# Designing a minibinder against a MoaD family protein

The target was a MoaD family protein from the TACK group.

Target sequence: MRVKVKTFATLRDITGGIIHDIEVRDGSKLRDVLEEVFNLYPDLRDEVLDDEGSLKSGYRLLVNGREATHIGGFDLEVKDGDVIALFPPVAGG

Starting binder sequence: SIEVMRGFMAEFVRQVYAIPMPQVKAGKLTDEQINELFVFAYRLSKKLNSIFRSYLDNGLPLDREVYDKHSSKLIKELNEKIEELKAQN

Structure prediction before any mutation:
């Protein structure tokens, strides 16, 4: 199945574009989609995940416009044609 | 102190996320406009961080009045940016 992954702002700089089509097996979880993206763009993993593999504070992850943390987090089962959007924190250092 | 600054920056970030995310969810902006909006919000956060750092470096008190003054100005700029982007459509 195919899903879309959108990366914005500083994340777009890492991935080279906003929209990415990602192929995964049927029954895959959100974590599996993210892992495919991280395999394509290794610097993205270090940007968005902490050393424990959790989403760093201030990053937002939406699935079809809904916050992933409200609907299953990384264990959410994704469906064909799902749109996953990843936003960096707005806090600058 | 640095702890006070961290608290205010966290508060500003929460306010800033509350403003552009409804625009994302409403579907009225293009992906490129959403990207521009988040880049702009990030730059405002960096600007505020720099202002607060200057207060600490000069031994000036960083309190609620200082926070409200600077954050409200930047929040106004963010809302103006949203209207500018919406007017392009």
């Amino acid at each position: 199945m195919r899903v879309k992954v959108k990366t914005f702002a500083t994340l777009r700089d890492i991935t080279g574009g906003i929209i990415h089509d990602i192929e995964v097996r049927d029954g895959s979880k959100l974590r599996d989609v993210l892992e495919e993206v991280f395999n394509l763009y290794p610097d993205l993993r270090d940007e968005v995940l902490d050393d424990e593999g959790s989403l760093k504070s201030g990053y937002r992850l939406l699935v079809n416009g809904r916050e992933a943390t409200h609907i299953g987090g990384f264990d959410l089962e994704v469906k064909d044609g799902d749109v996953i959007a990843l936003f960096p924190p707005v806090a600058g250092g | 102190s640095i702890e006070v600054m961290r608290g205010f920056m966290a508060e500003f970030v929460r306010q800033v996320y509350a403003i552009p995310m409804p625009q994302v969810k409403a579907g009225k902006l293009t992906d490129e406009q959403i990207n521009e909006l988040f880049v702009f919000a990030y730059r405002l956060s960096k600007k505020l961080n720099s202002i607060f750092r200057s207060y600490l470096d000069n031994g000036l008190p960083l309190d609620r009045e200082v926070y409200d003054k600077h954050s409200s100005k930047l929040i106004k700029e963010l809302n103006e940016k949203i209207e500018e982007l919406k007017a392009q459509n």

All structures and binding effects described here came from computation, with none measured experimentally.

## The target's C-terminal tail and Arg12

The first variant combined V13W on the binder's first helix with E32T and K46Q on its second, and predicted affinity fell. Val13 and Lys46 had rested against target Ala91 and Gly92, while Glu32 had formed a salt bridge with target Arg12. The variant could not be placed reliably, so neither the bulky tryptophan nor the removed charges could be singled out.

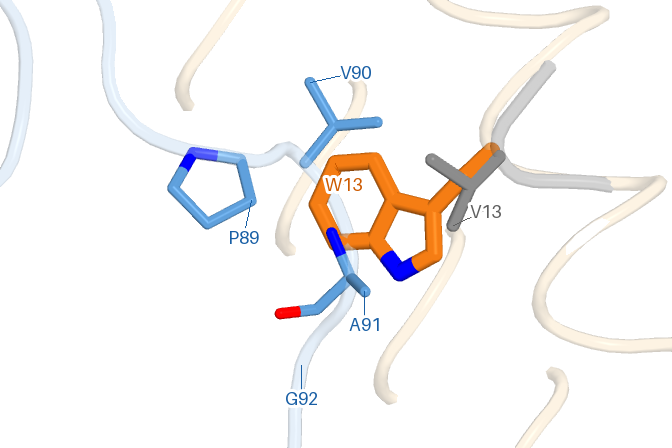
V13W on the earlier design's pose near target Val90 and Ala91, with the old side chain gray, the new one orange and target residues blue, as in all close-ups. Only one of the repeated predictions is pictured each time, with dashes for its possible hydrogen bonds; the text follows the consensus of the predictions, so the two can differ.

Y17D, D31R and Y42W together also decreased predicted affinity, leaving the binding mode uncertain. Binder Tyr17 had hydrogen-bonded to the backbone of target Gly58 and Pro88, and Tyr42 had covered the tail from Val90 to Gly92. Binder Asp31 had paired with target Lys6, which an arginine might instead repel.

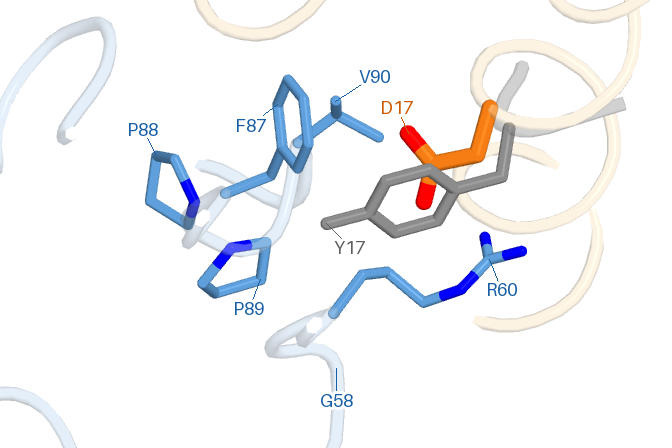
Y17D overlaid on the earlier pose, near target Gly58, Arg60 and Pro88.

With Y42I alone, predicted affinity rose. Where the tyrosine had reached target Val90, Ala91 and Gly92, isoleucine touched only Val90. A compact hydrophobic side chain apparently suited that valine better than a broad ring, despite its smaller footprint. This variant became the current lead.

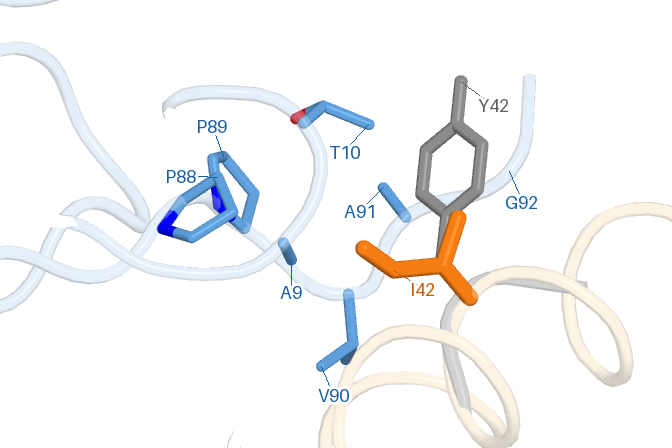
Y42I beside target Val90, Ala91 and Gly92.

## The tail, Arg60 and Glu67

Adding V13D and Y17M increased predicted affinity again, and both were carried forward. Binder Val13 had touched only target Ala91, whereas Asp13 lay along Pro89 to Ala91 and hydrogen-bonded to the backbone of Val90 and Ala91. A short carboxylate is well suited to exposed backbone amides. Met17 kept the contacts with target Arg60 and Val90 that Tyr17 had made in the preceding lead, and binder Ala41 regained contact with Val90. Neither substitution could be credited alone.

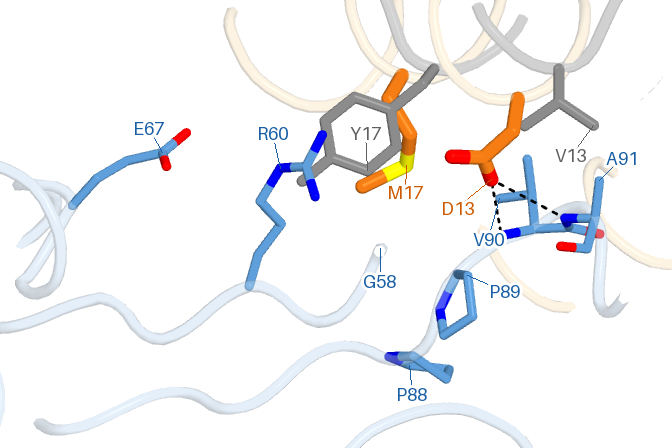
Y17M and V13D among target Arg60, Pro89, Val90 and Ala91.

Pairing M17N with K25Q was expected to hurt. Asn17 still met target Arg60 but no longer reached Val90, and Gln25 gave up the salt bridge from binder Lys25 to target Glu67. Binder Val24 also lost target Phe87. Reduced nonpolar contact, the missing charge pair or both may have been responsible.

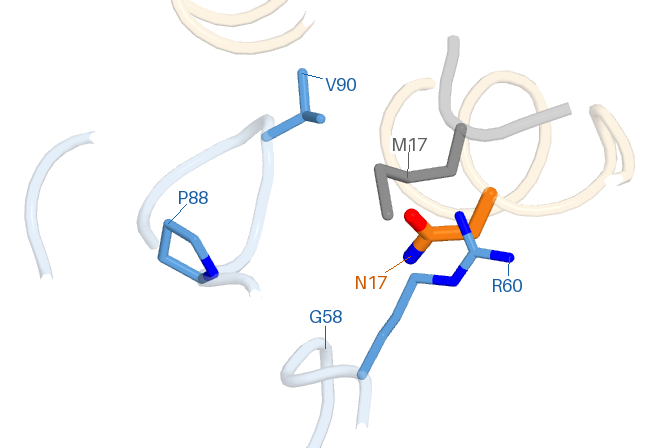
M17N near target Arg60 and Val90.

## Around Phe87 and Val90

Predicted affinity fell sharply with M17L, K25F and F38Q. Leu17 and Gln38 both lost target Val90, retaining Arg60 and Phe87 respectively, and Phe25 offered nothing in place of the Glu67 salt bridge. Binder Met21 and Val24 also came away from target Leu62 and Phe87, suggesting that this whole hydrophobic patch had loosened.

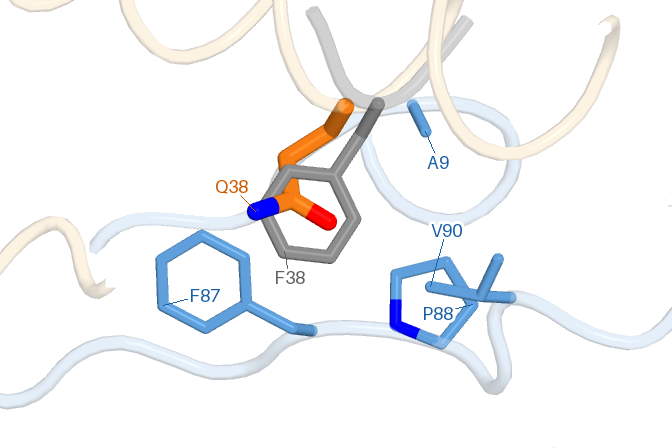
F38Q near target Phe87 and Val90.

V16S, E32R and S45D caused another large decrease in predicted affinity, and no dependable complex emerged. In the current lead, binder Val16 touched target Val90 and Ser45 hydrogen-bonded to its backbone. The substitutions would have made the surroundings of that valine more polar, while turning the attraction between binder Glu32 and target Arg12 into a likely repulsion.

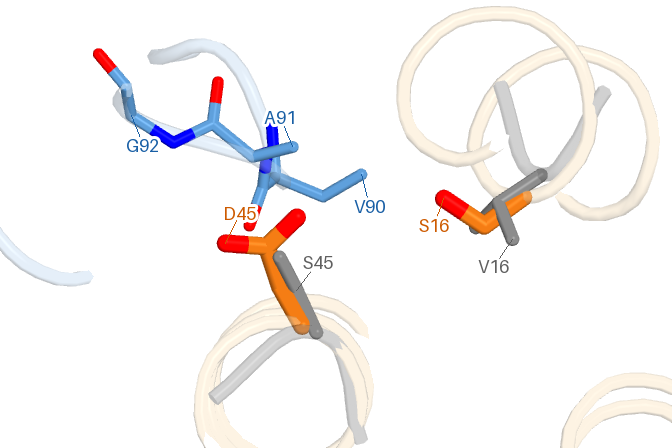
S45D and V16S on the earlier pose, beside target Val90, Ala91 and Gly92.

V16L with E32V left predicted affinity about the same, and the current lead was kept. Leu16 preserved the contact with target Val90, but Val32 lost the Arg12 salt bridge and only grazed target Ile18. Along the tail, binder Asp13 lost its backbone hydrogen bonds, while Ser45 gained one to Gly92 and Lys46 met the same glycine. These shifts may have offset each other, and the Arg12 pairing appeared dispensable here.

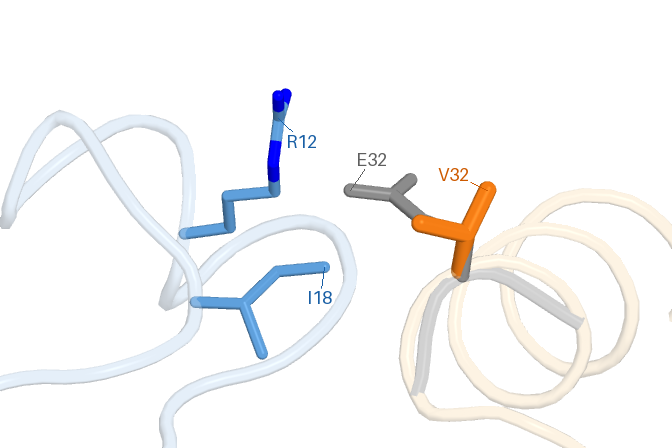
E32V beside target Arg12 and Ile18.

## Phe8 and the neighbouring loop

The single substitution I34N lowered predicted affinity greatly. Binder Ile34 had sat against the ring of target Phe8, and with asparagine there the model found no convincing way to dock the binder. An amide is a poor replacement for a branched hydrocarbon in such a contact, so this position probably served as a hydrophobic anchor.

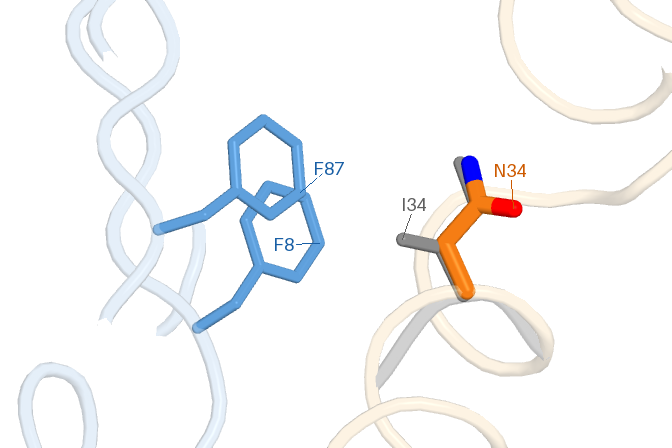
I34N superimposed on the earlier pose, near target Phe8 and Phe87.

Predicted affinity decreased when D13R was combined with N35Q. Arg13 hydrogen-bonded to the backbone of target Gly92 instead of Val90 and Ala91. Gln35 kept the bond that Asn35 had made to the target's Ala9 backbone and also reached Phe8 and Arg12. However, binder Glu32 lost its salt bridge, Val39 and Ser45 lost contacts with Ala9 and Ala91, and Lys25 came near the like-charged target Arg60. The longer side chains may have disturbed the fit around them.

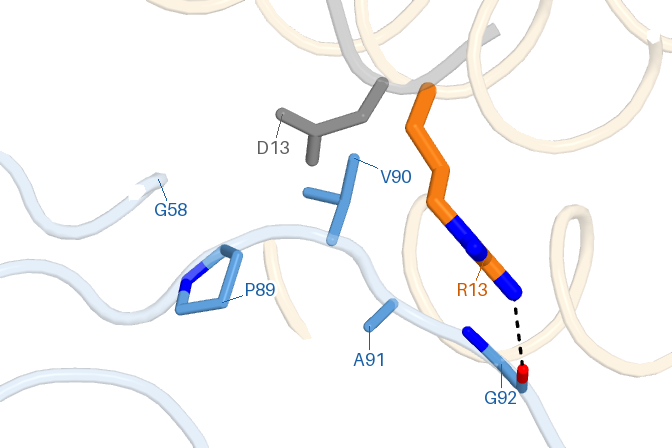
D13R alongside target Pro89 to Gly92.

## Lys6 and the aromatic surface

M9R, D31S and F38E were expected to hurt badly, and the variant had no well-defined placement. Binder Met9 had only brushed target Ala91, but Asp31 had supplied the Lys6 salt bridge and Phe38 had spanned target Phe87 and Val90. Serine could not replace the charge pair, and glutamate would have put a charge against a nonpolar surface.

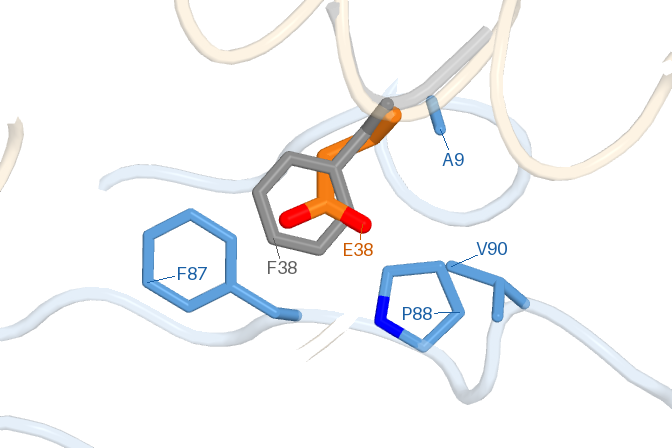
F38E on the earlier pose, near target Phe87 and Val90.

For K25E, D31N and F38Q, predicted affinity again fell steeply, with the binder's position unresolved. Glu25 would have faced the like charge of target Glu67, Asn31 lacked the charge to pair with target Lys6, and Gln38 removed the ring beside target Phe87. Any of these could have contributed.

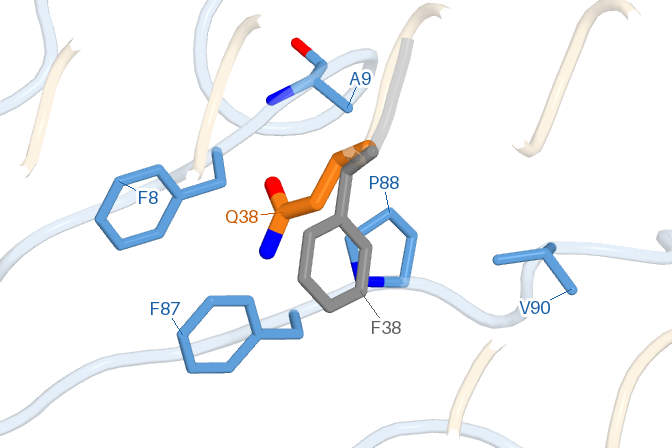
F38Q laid onto the earlier pose, near target Phe8, Phe87 and Val90.

A large drop in predicted affinity also followed K25Q, N35M and F38W, which gave no trustworthy complex. Gln25 could not keep the salt bridge to target Glu67, nor could Met35 reproduce the asparagine's hydrogen bond to target Ala9. Trp38 remained aromatic but may have been too large for the space by target Phe87.

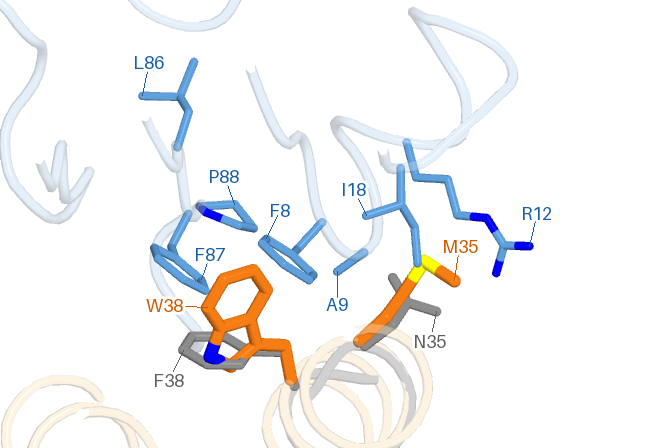
F38W and N35M on the earlier pose, near target Phe8, Ala9, Ile18 and Phe87.

## Beyond the contact surface

D57E made essentially no difference to predicted affinity and was not adopted. Neither acidic side chain, at this position further along the binder's second helix, made a lasting contact with the target.

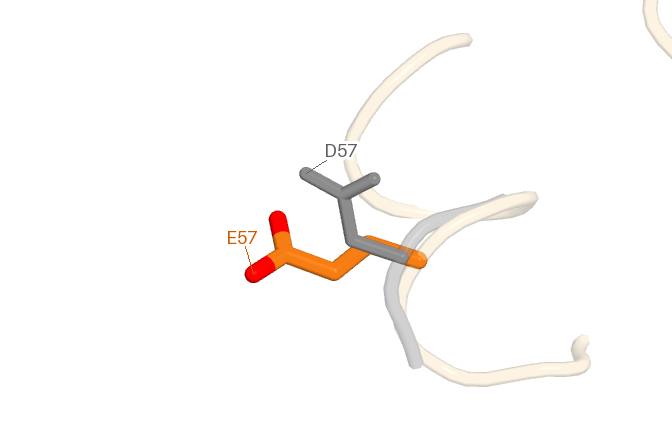
D57E, with no target residue close enough to be drawn.

## The two ends of the interface

Together, D13Y and D31W decreased predicted affinity markedly, and the bound arrangement became uncertain. Large rings replaced the binder aspartates that had engaged the target's tail backbone at one end and Lys6 at the other. Crowding or the loss of those polar interactions could have explained the result.

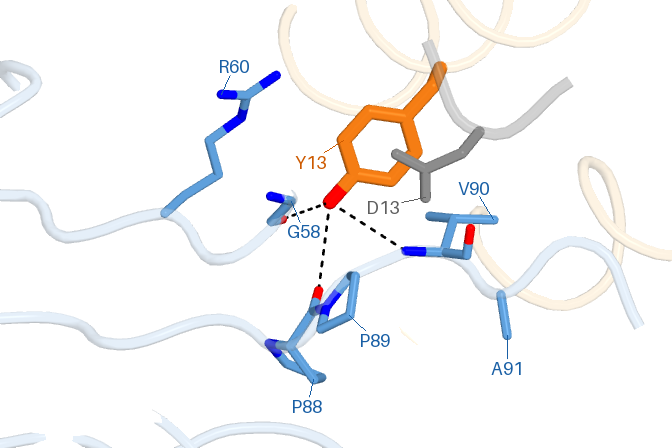
D13Y near target Pro89, Val90 and Ala91.

D31Y by itself was enough for a large fall in predicted affinity. Tyrosine touched target Lys6, Phe8, Arg12 and Ile19 and hydrogen-bonded to the Thr7 backbone, but the Lys6 salt bridge was gone, and binder Asn35 shifted from Ile18 to Arg12. The wider contact evidently did not make up for losing a small acidic residue, consistent with the decrease in every other variant that replaced Asp31.

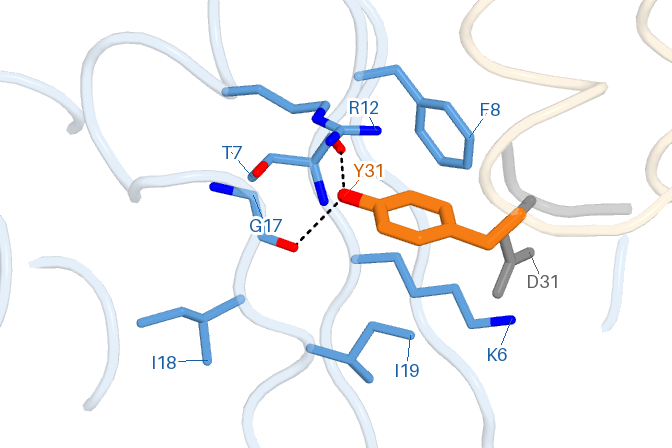
D31Y among target Lys6, Thr7, Phe8, Arg12 and Ile19.

Predicted affinity held roughly steady with D13I, so Asp13 stayed in the current lead. Isoleucine could not make the aspartate's backbone hydrogen bonds but remained against target Val90 and Ala91. Elsewhere, binder Lys46 met target Gly92 and Lys25 approached target Arg60. Nonpolar contact seemed able to stand in for hydrogen bonding here, which also cautioned against crediting the earlier gain to those bonds.

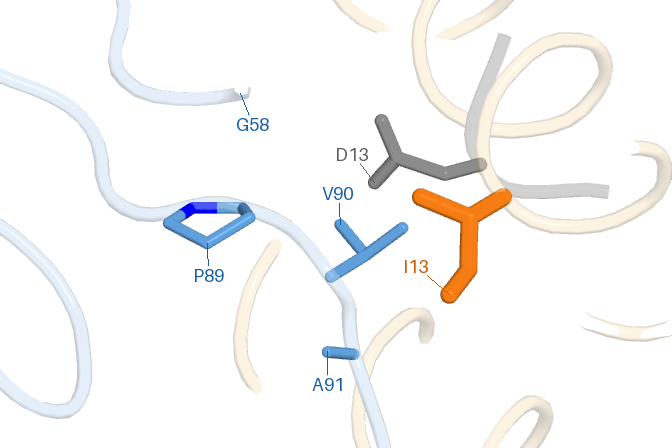
D13I beside target Pro89, Val90 and Ala91.

## Ala9 and the binder's first helix

With A10K, P20A and V39N, predicted affinity rose substantially, and all three were kept. Binder positions 10 and 20 had no steady target contact before or after, and Asn39 touched target Ala9 just as valine had. Binder Met17 gained target Pro89, while Asp13 lost its close packing with Val90. These small shifts did not explain the gain. Replacing proline may have steadied the first helix, but no variant tested that separately.

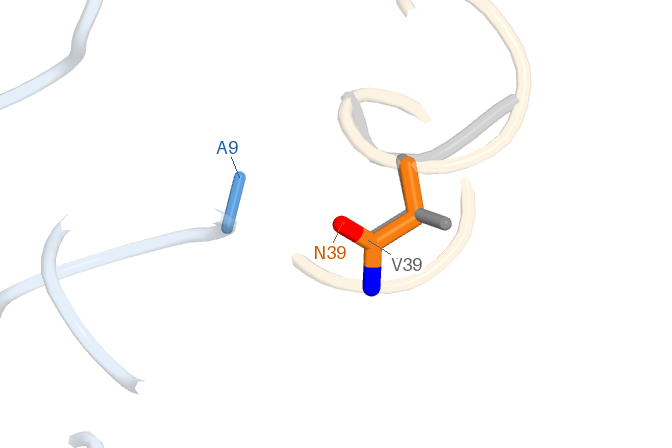
V39N next to target Ala9.

## The interface as a whole

That variant was the best overall, with a confidently modelled interface and much higher predicted affinity than the starting binder. It carried A10K, V13D, Y17M, P20A, V39N and Y42I.

Final binder sequence: SIEVMRGFMKEFDRQVMAIAMPQVKAGKLTDEQINELFNFAIRLSKKLNSIFRSYLDNGLPLDREVYDKHSSKLIKELNEKIEELKAQN

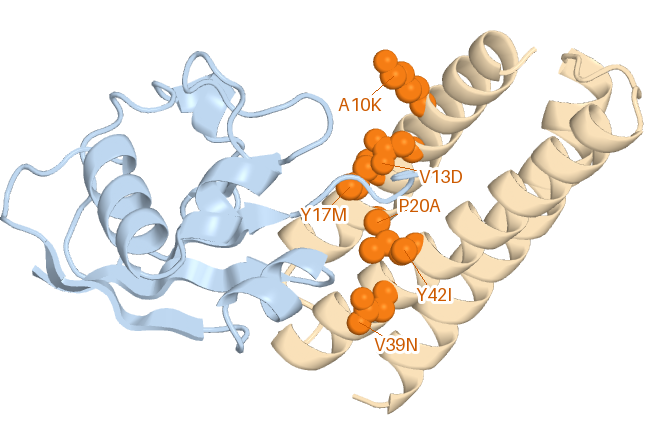
The final complex, with the target pale blue, the binder pale orange and side chains that differ from the start as orange spheres.

The predictions favored a hydrophobic face against the target's Phe8, Leu62, Phe87 and Val90. On the binder, this meant Ile34 against Phe8, Phe38 across Phe87 and Val90, and isoleucine in preference to tyrosine at position 42. Val16, Met17, Met21, Val24 and Ala41 completed that face, with leucine also tolerated at position 16.

Around it, the predictions favored a small acidic residue at binder position 31 for target Lys6. The best design also retained Lys25 for target Glu67, and Asn35 and Ser45 for the backbone of Ala9 and Val90, though none of these was tested alone. Position 13 accepted aspartate or isoleucine, and the pairing of Glu32 with target Arg12 appeared optional.

The clearest substitutions to avoid were a polar residue at binder position 34 and an aromatic ring at 31. Variants that replaced Phe38, put large side chains at 13 or set like charges opposite the target's also had lower predicted affinity, although always in combination with other substitutions.